The starting design is a 124-residue nanobody that sits with all three CDR loops against its target, the type I restriction enzyme HsdR N-terminal domain-containing protein from Ornithobacterium rhinotracheale.

Target sequence: MLTPEEWVRQHVLQFLVRSLNYRPESIGTEIPVKINGLPQRADCIVYQKAQPFILCECKKPEVKITQKTMNQILRYNQEICAPWIYLTNGIQHIVAQWHDGEIQFQPFLPENSI

Starting nanobody: QVQLQQSGGGLVQAGGSLRLSCAASGRSLRSATVGWFRQAPGKEREFVGGIDLLGTTITYADSVRGRFTISRDDAKATVYLQMNSLKPEDTAVYYCATPFILNNLRDESQYQIWGQGTQVTVSS

Modelled complex:
Amino acid sequence: MLTPEEWVRQHVLQFLVRSLNYRPESIGTEIPVKINGLPQRADCIVYQKAQPFILCECKKPEVKITQKTMNQILRYNQEICAPWIYLTNGIQHIVAQWHDGEIQFQPFLPENSI
Amino acid sequence: QVQLQQSGGGLVQAGGSLRLSCAASGRSLRSATVGWFRQAPGKEREFVGGIDLLGTTITYADSVRGRFTISRDDAKATVYLQMNSLKPEDTAVYYCATPFILNNLRDESQYQIWGQGTQVTVSS
């Protein structure tokens, strides 16, 4: 039985593989990370050349994406350092490029360029 | 740098069909949200329909529901608006647009990148 959040996550995974041509084996889910020494789990990381490339965070549809939500993914990315972040609840979508804690919003996610 | 290129408009009799296309120059729309808007002479621009980034949410204005269909061709990276059972009141300039941040497909103010518009004229 899929929870609402898992439904969103599964659609993101399908999209990354089917539409953007990422390989399933390059996508990690529920990846352990430490934030301020405390264990956390990132929802989804797309890897490219064995490095984090896209950090994806999936929320259930009833959770509104706000600045607080954005700040949380940015904290995660201080440790992961993926150059792209994607935050969604299945209704709202935010894509940004990330460099050293600064972001630039983008209308698209990058496609797999092999 | 992204520019949206539109095509497919024209003149058609009531009850007829047209297909509008929206593509991004140098980039694929398969990873972007696309909204369609239209503006009739003397009226404010209004939402027609949209497809979100994932392609899982497709929404239509009540005035076109059941007659218009949005689709996305992943191979060609093109978004289409299929318009069937056209009425004279569908006469307008149609625009495709994409937002940087999507909170609500219907909210025109979120859309930052706009196509130049395509005239659709439906004669009675």

Every structure and outcome here is computed, with no assay behind it. Numbering runs sequentially along each chain rather than by an antibody scheme.

CDR1 lies along the target loop from F108 to E111. In CDR2, L53 and L54 rest against the target's helix residue F15 and strand residues Y86 and H93. CDR3 covers target Q92 to I94, F105 and P107. Each variant changes the nanobody and is compared with the best design so far.

Problem: What is the predicted binding outcome of R30→K, F100→Y and E108→L?

Solution: An improvement, and all three changes are carried forward. In CDR3, F100 touches only target P107, whereas tyrosine also reaches F105 and Q106. In CDR1, K30 keeps arginine's salt bridge to target E111 and adds a hydrogen bond to the S19 backbone. Binder position 108 has no steady contact either way. The tyrosine's wider coverage may help, but no change is tested alone.

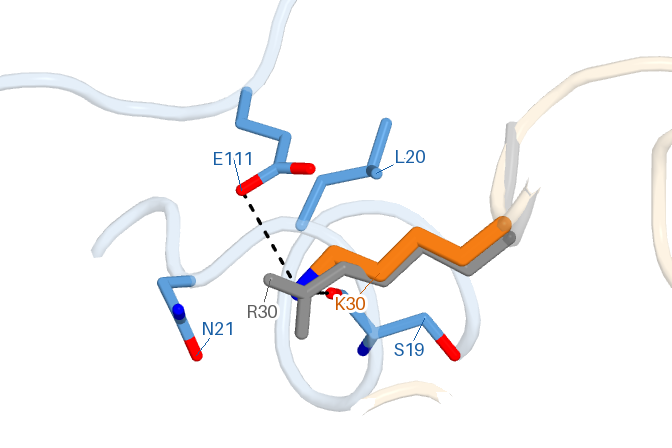
R30→K, with the old side chain in gray, the new one in orange, and target S19, L20, N21 and E111 in blue. These views use one predicted model apiece and draw its polar contacts as dashes; the text follows the consensus of the predictions, so the two can differ.

Problem: Would I113→F be considered an affinity-maturing change?

Solution: No, it erodes predicted affinity. Both side chains at this CDR3 position lie against target P107, and binder V2 even gains a contact there. The contacts do not explain the decline.

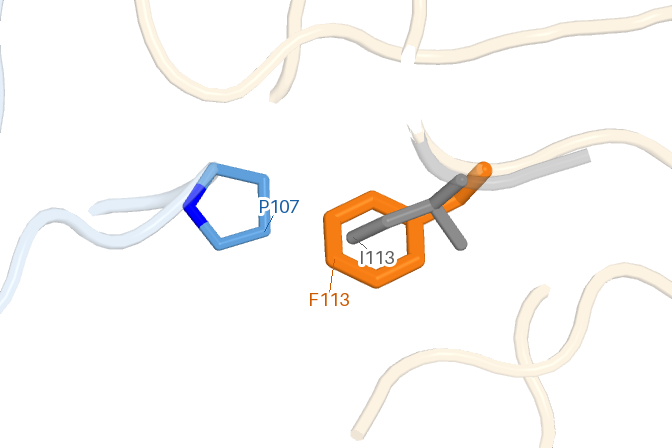
I113→F beside target P107.

Problem: What is the verdict on K30→Y with Y100→V?

Solution: Unfavourable, with weaker predicted binding. Y30 touches target F15 and hydrogen-bonds to S19, but being uncharged it gives up the E111 salt bridge. The smaller V100 keeps target F105 and Q106 and loses P107. Either loss could matter, as could the contacts shed by binder S28 and S31.

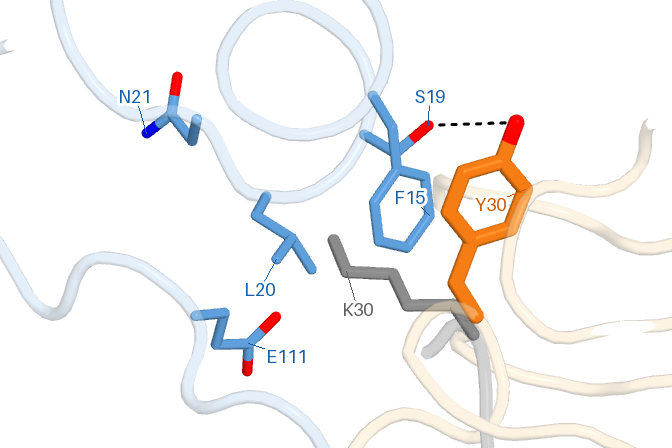
K30→Y with target F15, S19 and E111.

Problem: Is binding gained or reduced with A32→I?

Solution: Gained, in the model, and this becomes the best design so far. Alanine at this CDR1 position only grazes target P107 and F108, while isoleucine settles against both. The larger hydrophobic side chain probably fills space beside these two rings, enough to outweigh contacts lost by binder R27, S28 and K30.

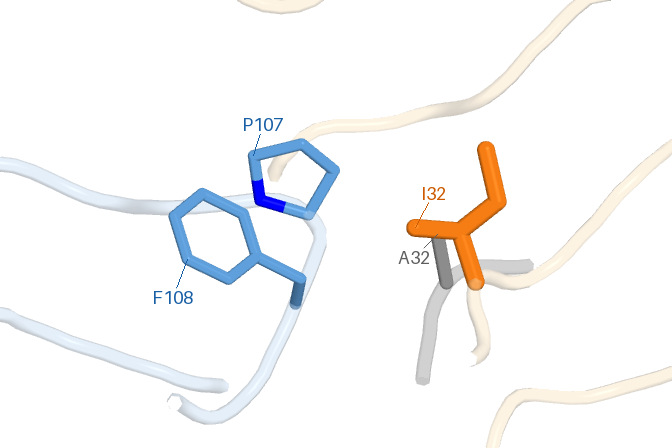
A32→I next to target P107 and F108.

Problem: Is the combination of L29→S, T98→E and I101→S deleterious to binding?

Solution: Yes, it is predicted to be severely deleterious. In CDR1, L29 trades packing against target F108 for serine's hydrogen bond to the L109 backbone. In CDR3, I101 lies against target I94 and F105, while serine merely brushes the surface. E98 presses closer to target P107 than threonine does, bringing a charge beside a nonpolar ring. Lost hydrophobic packing is a likely cause, though the changes cannot be separated.

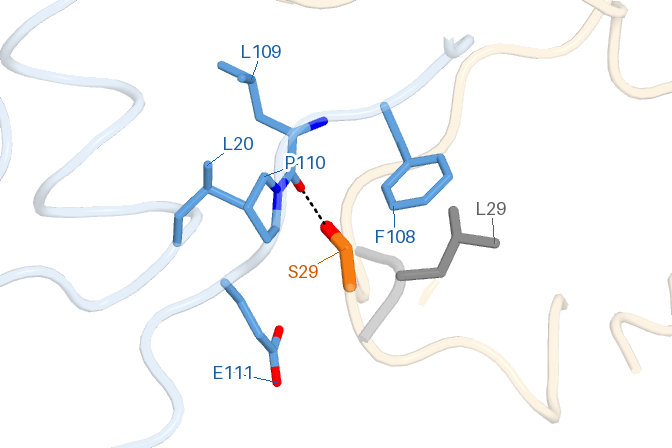
L29→S with target L20 and F108 to E111.

Problem: Can I order P99→D without worrying about losing binding?

Solution: No, binding is expected to drop sharply. P99 in CDR3 hardly meets target P107, yet with aspartate the nanobody cannot be placed reliably. Proline restricts the backbone, so it may hold the neighbouring contact residues in position.

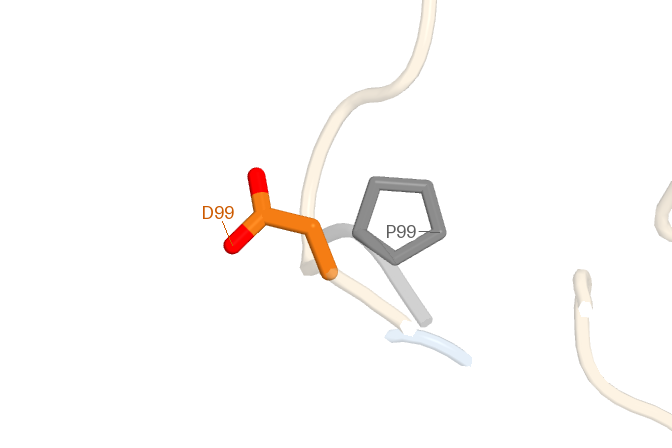
P99→D, with no target residue near enough to be drawn.

Problem: What is the binding outcome of K30→R with S31→V?

Solution: A predicted improvement, and both CDR1 changes are kept. By now K30 touches target L20 and E111 without a salt bridge, and arginine restores that bridge to E111. Position 31 meets target F15 before and after, but valine offers the ring a more hydrophobic partner. Binder T56 also picks up target W7. Either change could supply the gain.

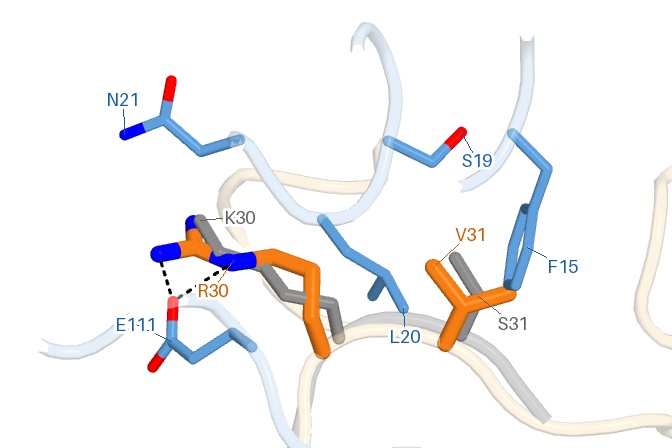
K30→R and S31→V with target F15, L20 and E111.

Problem: Would V34→M with I101→Y count as affinity maturation?

Solution: No, modelled affinity falls. Position 34 in CDR1 has no steady target contact in either form. Y101 meets the same target I94 and F105 as isoleucine, while binder Y100 loses target Q106. The ring may disturb its neighbour, or methionine may alter the nanobody's own packing.

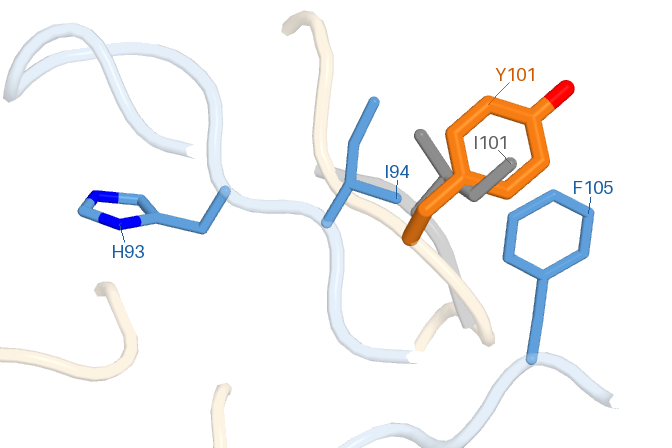
I101→Y beside target H93, I94 and F105.

Problem: What is the verdict on P99→F?

Solution: Very unfavourable, with far weaker predicted binding. Proline's glancing contact with target P107 gives way to a complex with no dependable arrangement. Since an acidic and an aromatic replacement fare alike, the loop probably relies on proline's shape.

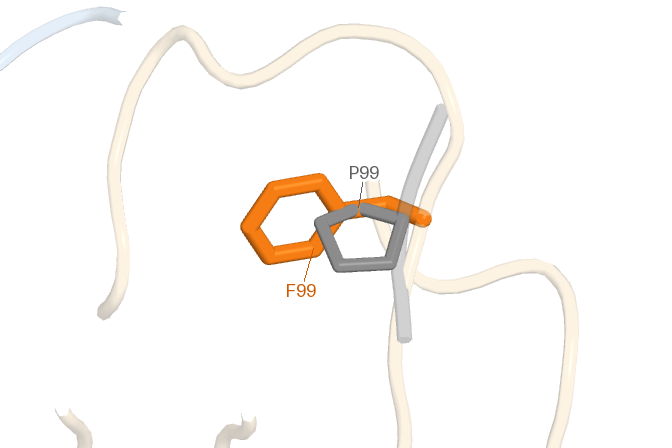
P99→F, with no target residue within drawing distance.

Problem: Is binding gained or reduced with Y100→W, I101→W and I113→L?

Solution: Greatly reduced, by prediction. W100 keeps target F105 but loses Q106 and P107, and L113 gives up a faint contact with that proline. W101 retains target I94 and F105 and adds T66. Two adjacent tryptophans may be too bulky for CDR3 to lie as before.

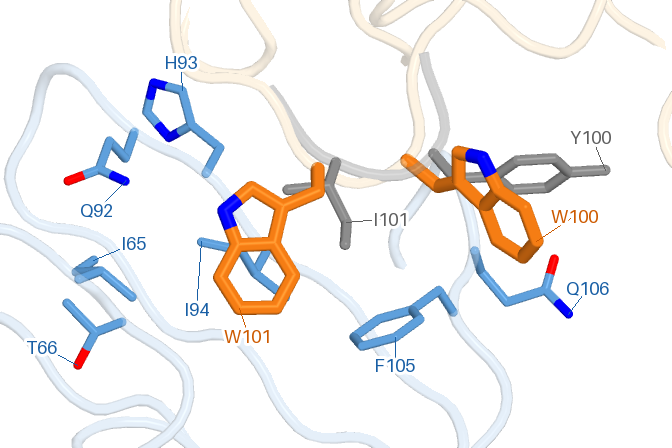
Y100→W and I101→W with target T66, I94, F105 and Q106.

Problem: Is L54→I with Y100→F deleterious to binding of the target?

Solution: Yes, strongly so in the model. F100 touches only target P107, losing the F105 and Q106 contacts that tyrosine makes. I54 meets the same target V12, F15, Y86 and H93 as leucine, although branching nearer the backbone may fit less well. Both changes look conservative, and their shares of the loss are unknown.

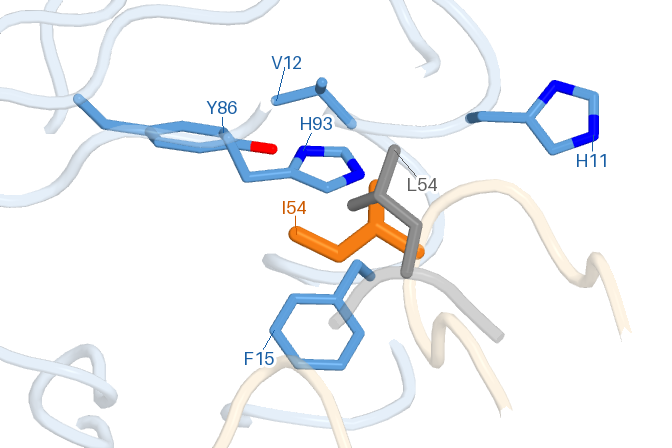
L54→I among target V12, F15, Y86 and H93.

Problem: Can I order a variant with D52→T, L54→Y and N103→Y and expect binding to hold?

Solution: No, predicted binding falls steeply. Beforehand, binder D52 and N103 hydrogen-bond to target H93 and Q92 respectively, and L54 sits between the target's helix and strands. The variant has no trustworthy placement, so its contacts are unknown. Lost hydrogen bonds and crowding by tyrosine are both plausible.

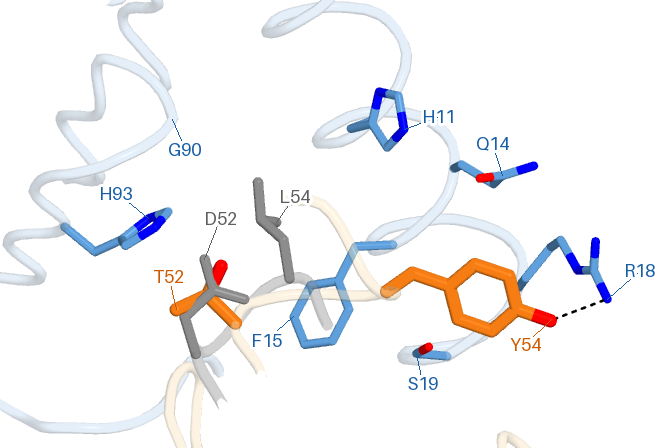
D52→T and L54→Y with target H11, F15 and H93.

Problem: What is the binding outcome of I32→V with L102→K?

Solution: A large predicted reduction. V32 still meets target P107 and F108, and adds a backbone hydrogen bond to P107. In CDR3, L102 rests on target H93 and pairs with its backbone, whereas lysine bonds to the I91 backbone instead. Losing that hold on the target strand may be the main cost, but it is not isolated.

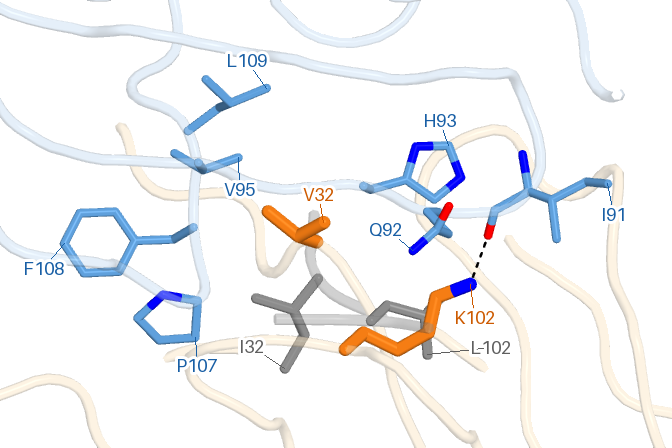
I32→V and L102→K with target I91, H93, P107 and F108.

Problem: Would I32→S, T33→V and L54→F together mature affinity?

Solution: No, computed affinity erodes badly, and the nanobody's position becomes uncertain. Serine removes the hydrophobic bulk that meets target P107 and F108, while phenylalanine may overfill leucine's site by target V12 and Y86. T33 in CDR1 only skims target P107 beforehand. Without a reliable structure, these explanations remain tentative.

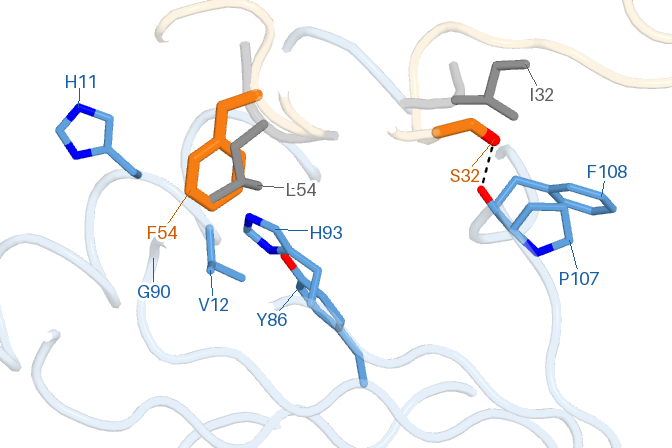
I32→S and L54→F with target V12, Y86, H93, P107 and F108.

Problem: What is the verdict on S28→F with T33→E?

Solution: Unfavourable, as modelled binding weakens. In CDR1, F28 keeps serine's contact with target P110 and its backbone bond to E111, and adds target S113. Position 33 shifts from grazing target P107 to grazing H93. Meanwhile binder I32 and L102 lose their packing against target P107 and H93 respectively, which may cost more than the new contact earns.

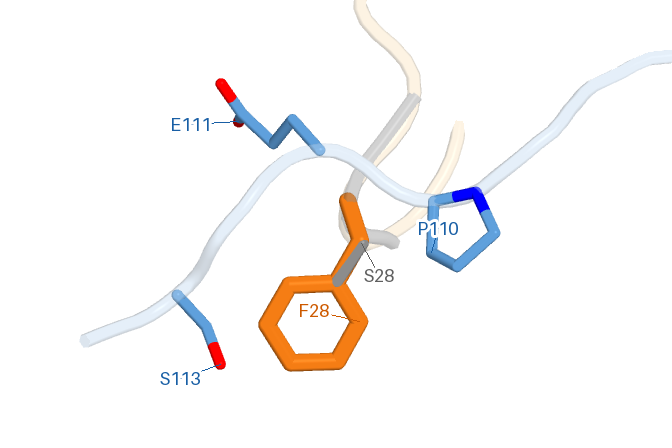
S28→F beside target P110, E111 and S113.

Problem: Is binding gained or reduced with L53→I and Y100→G?

Solution: Reduced by a wide margin, in the prediction. I53 keeps target F15 but exchanges Y86 for H93. Glycine has no side chain to replace tyrosine's cover of target F105 to P107, and may also loosen CDR3. That is a plausible cause, though the CDR2 change may contribute.

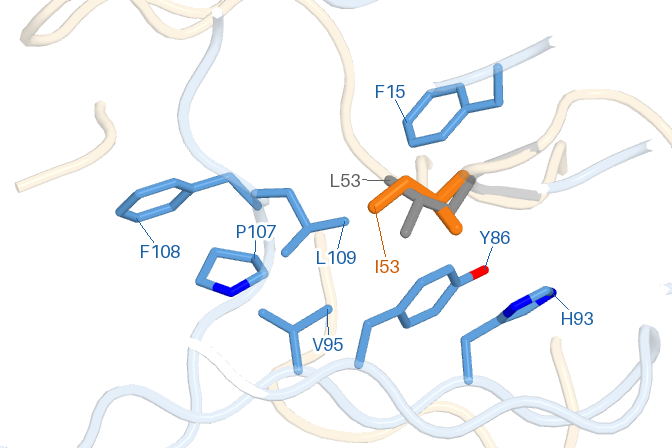
L53→I with target F15, Y86 and H93.

The best design overall carries S31→V, A32→I, F100→Y and E108→L, with position 30 back at arginine. It is predicted to bind far better than the start, with a confidently modelled interface.

Final nanobody: QVQLQQSGGGLVQAGGSLRLSCAASGRSLRVITVGWFRQAPGKEREFVGGIDLLGTTITYADSVRGRFTISRDDAKATVYLQMNSLKPEDTAVYYCATPYILNNLRDLSQYQIWGQGTQVTVSS

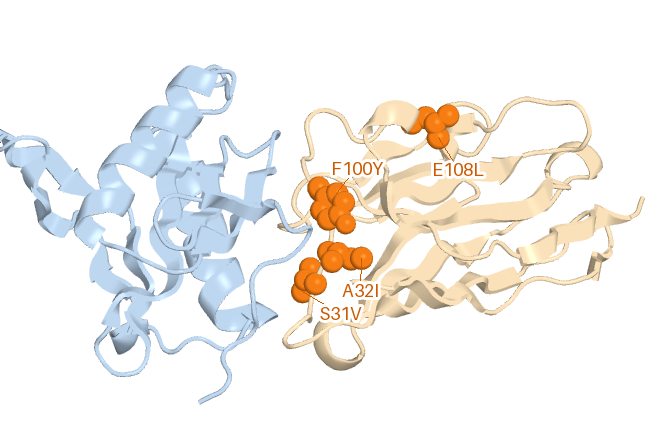
The final complex, with the target pale blue, the nanobody pale orange, and side chains that differ from the start as orange spheres.

The predictions favour a binder that covers target F105 to F108 with closely fitted, largely hydrophobic side chains: L29, I32, Y100 and I101. Of these, only I32 shows its benefit as a lone change. They also favour leucines at binder positions 53 and 54 against target F15 and Y86, with V31 meeting F15 as well. Polar contacts complete the interface: binder R30 pairs with target E111, D52 and the L102 backbone with target H93, and N103 with target Q92.

The predictions argue against replacing binder P99, despite its scant contact, and against phenylalanine at 113. With less certainty, because the changes come in groups, they disfavour small or charged replacements for the hydrophobic contact residues, large aromatics at 54 or 101, and departures from tyrosine at 100.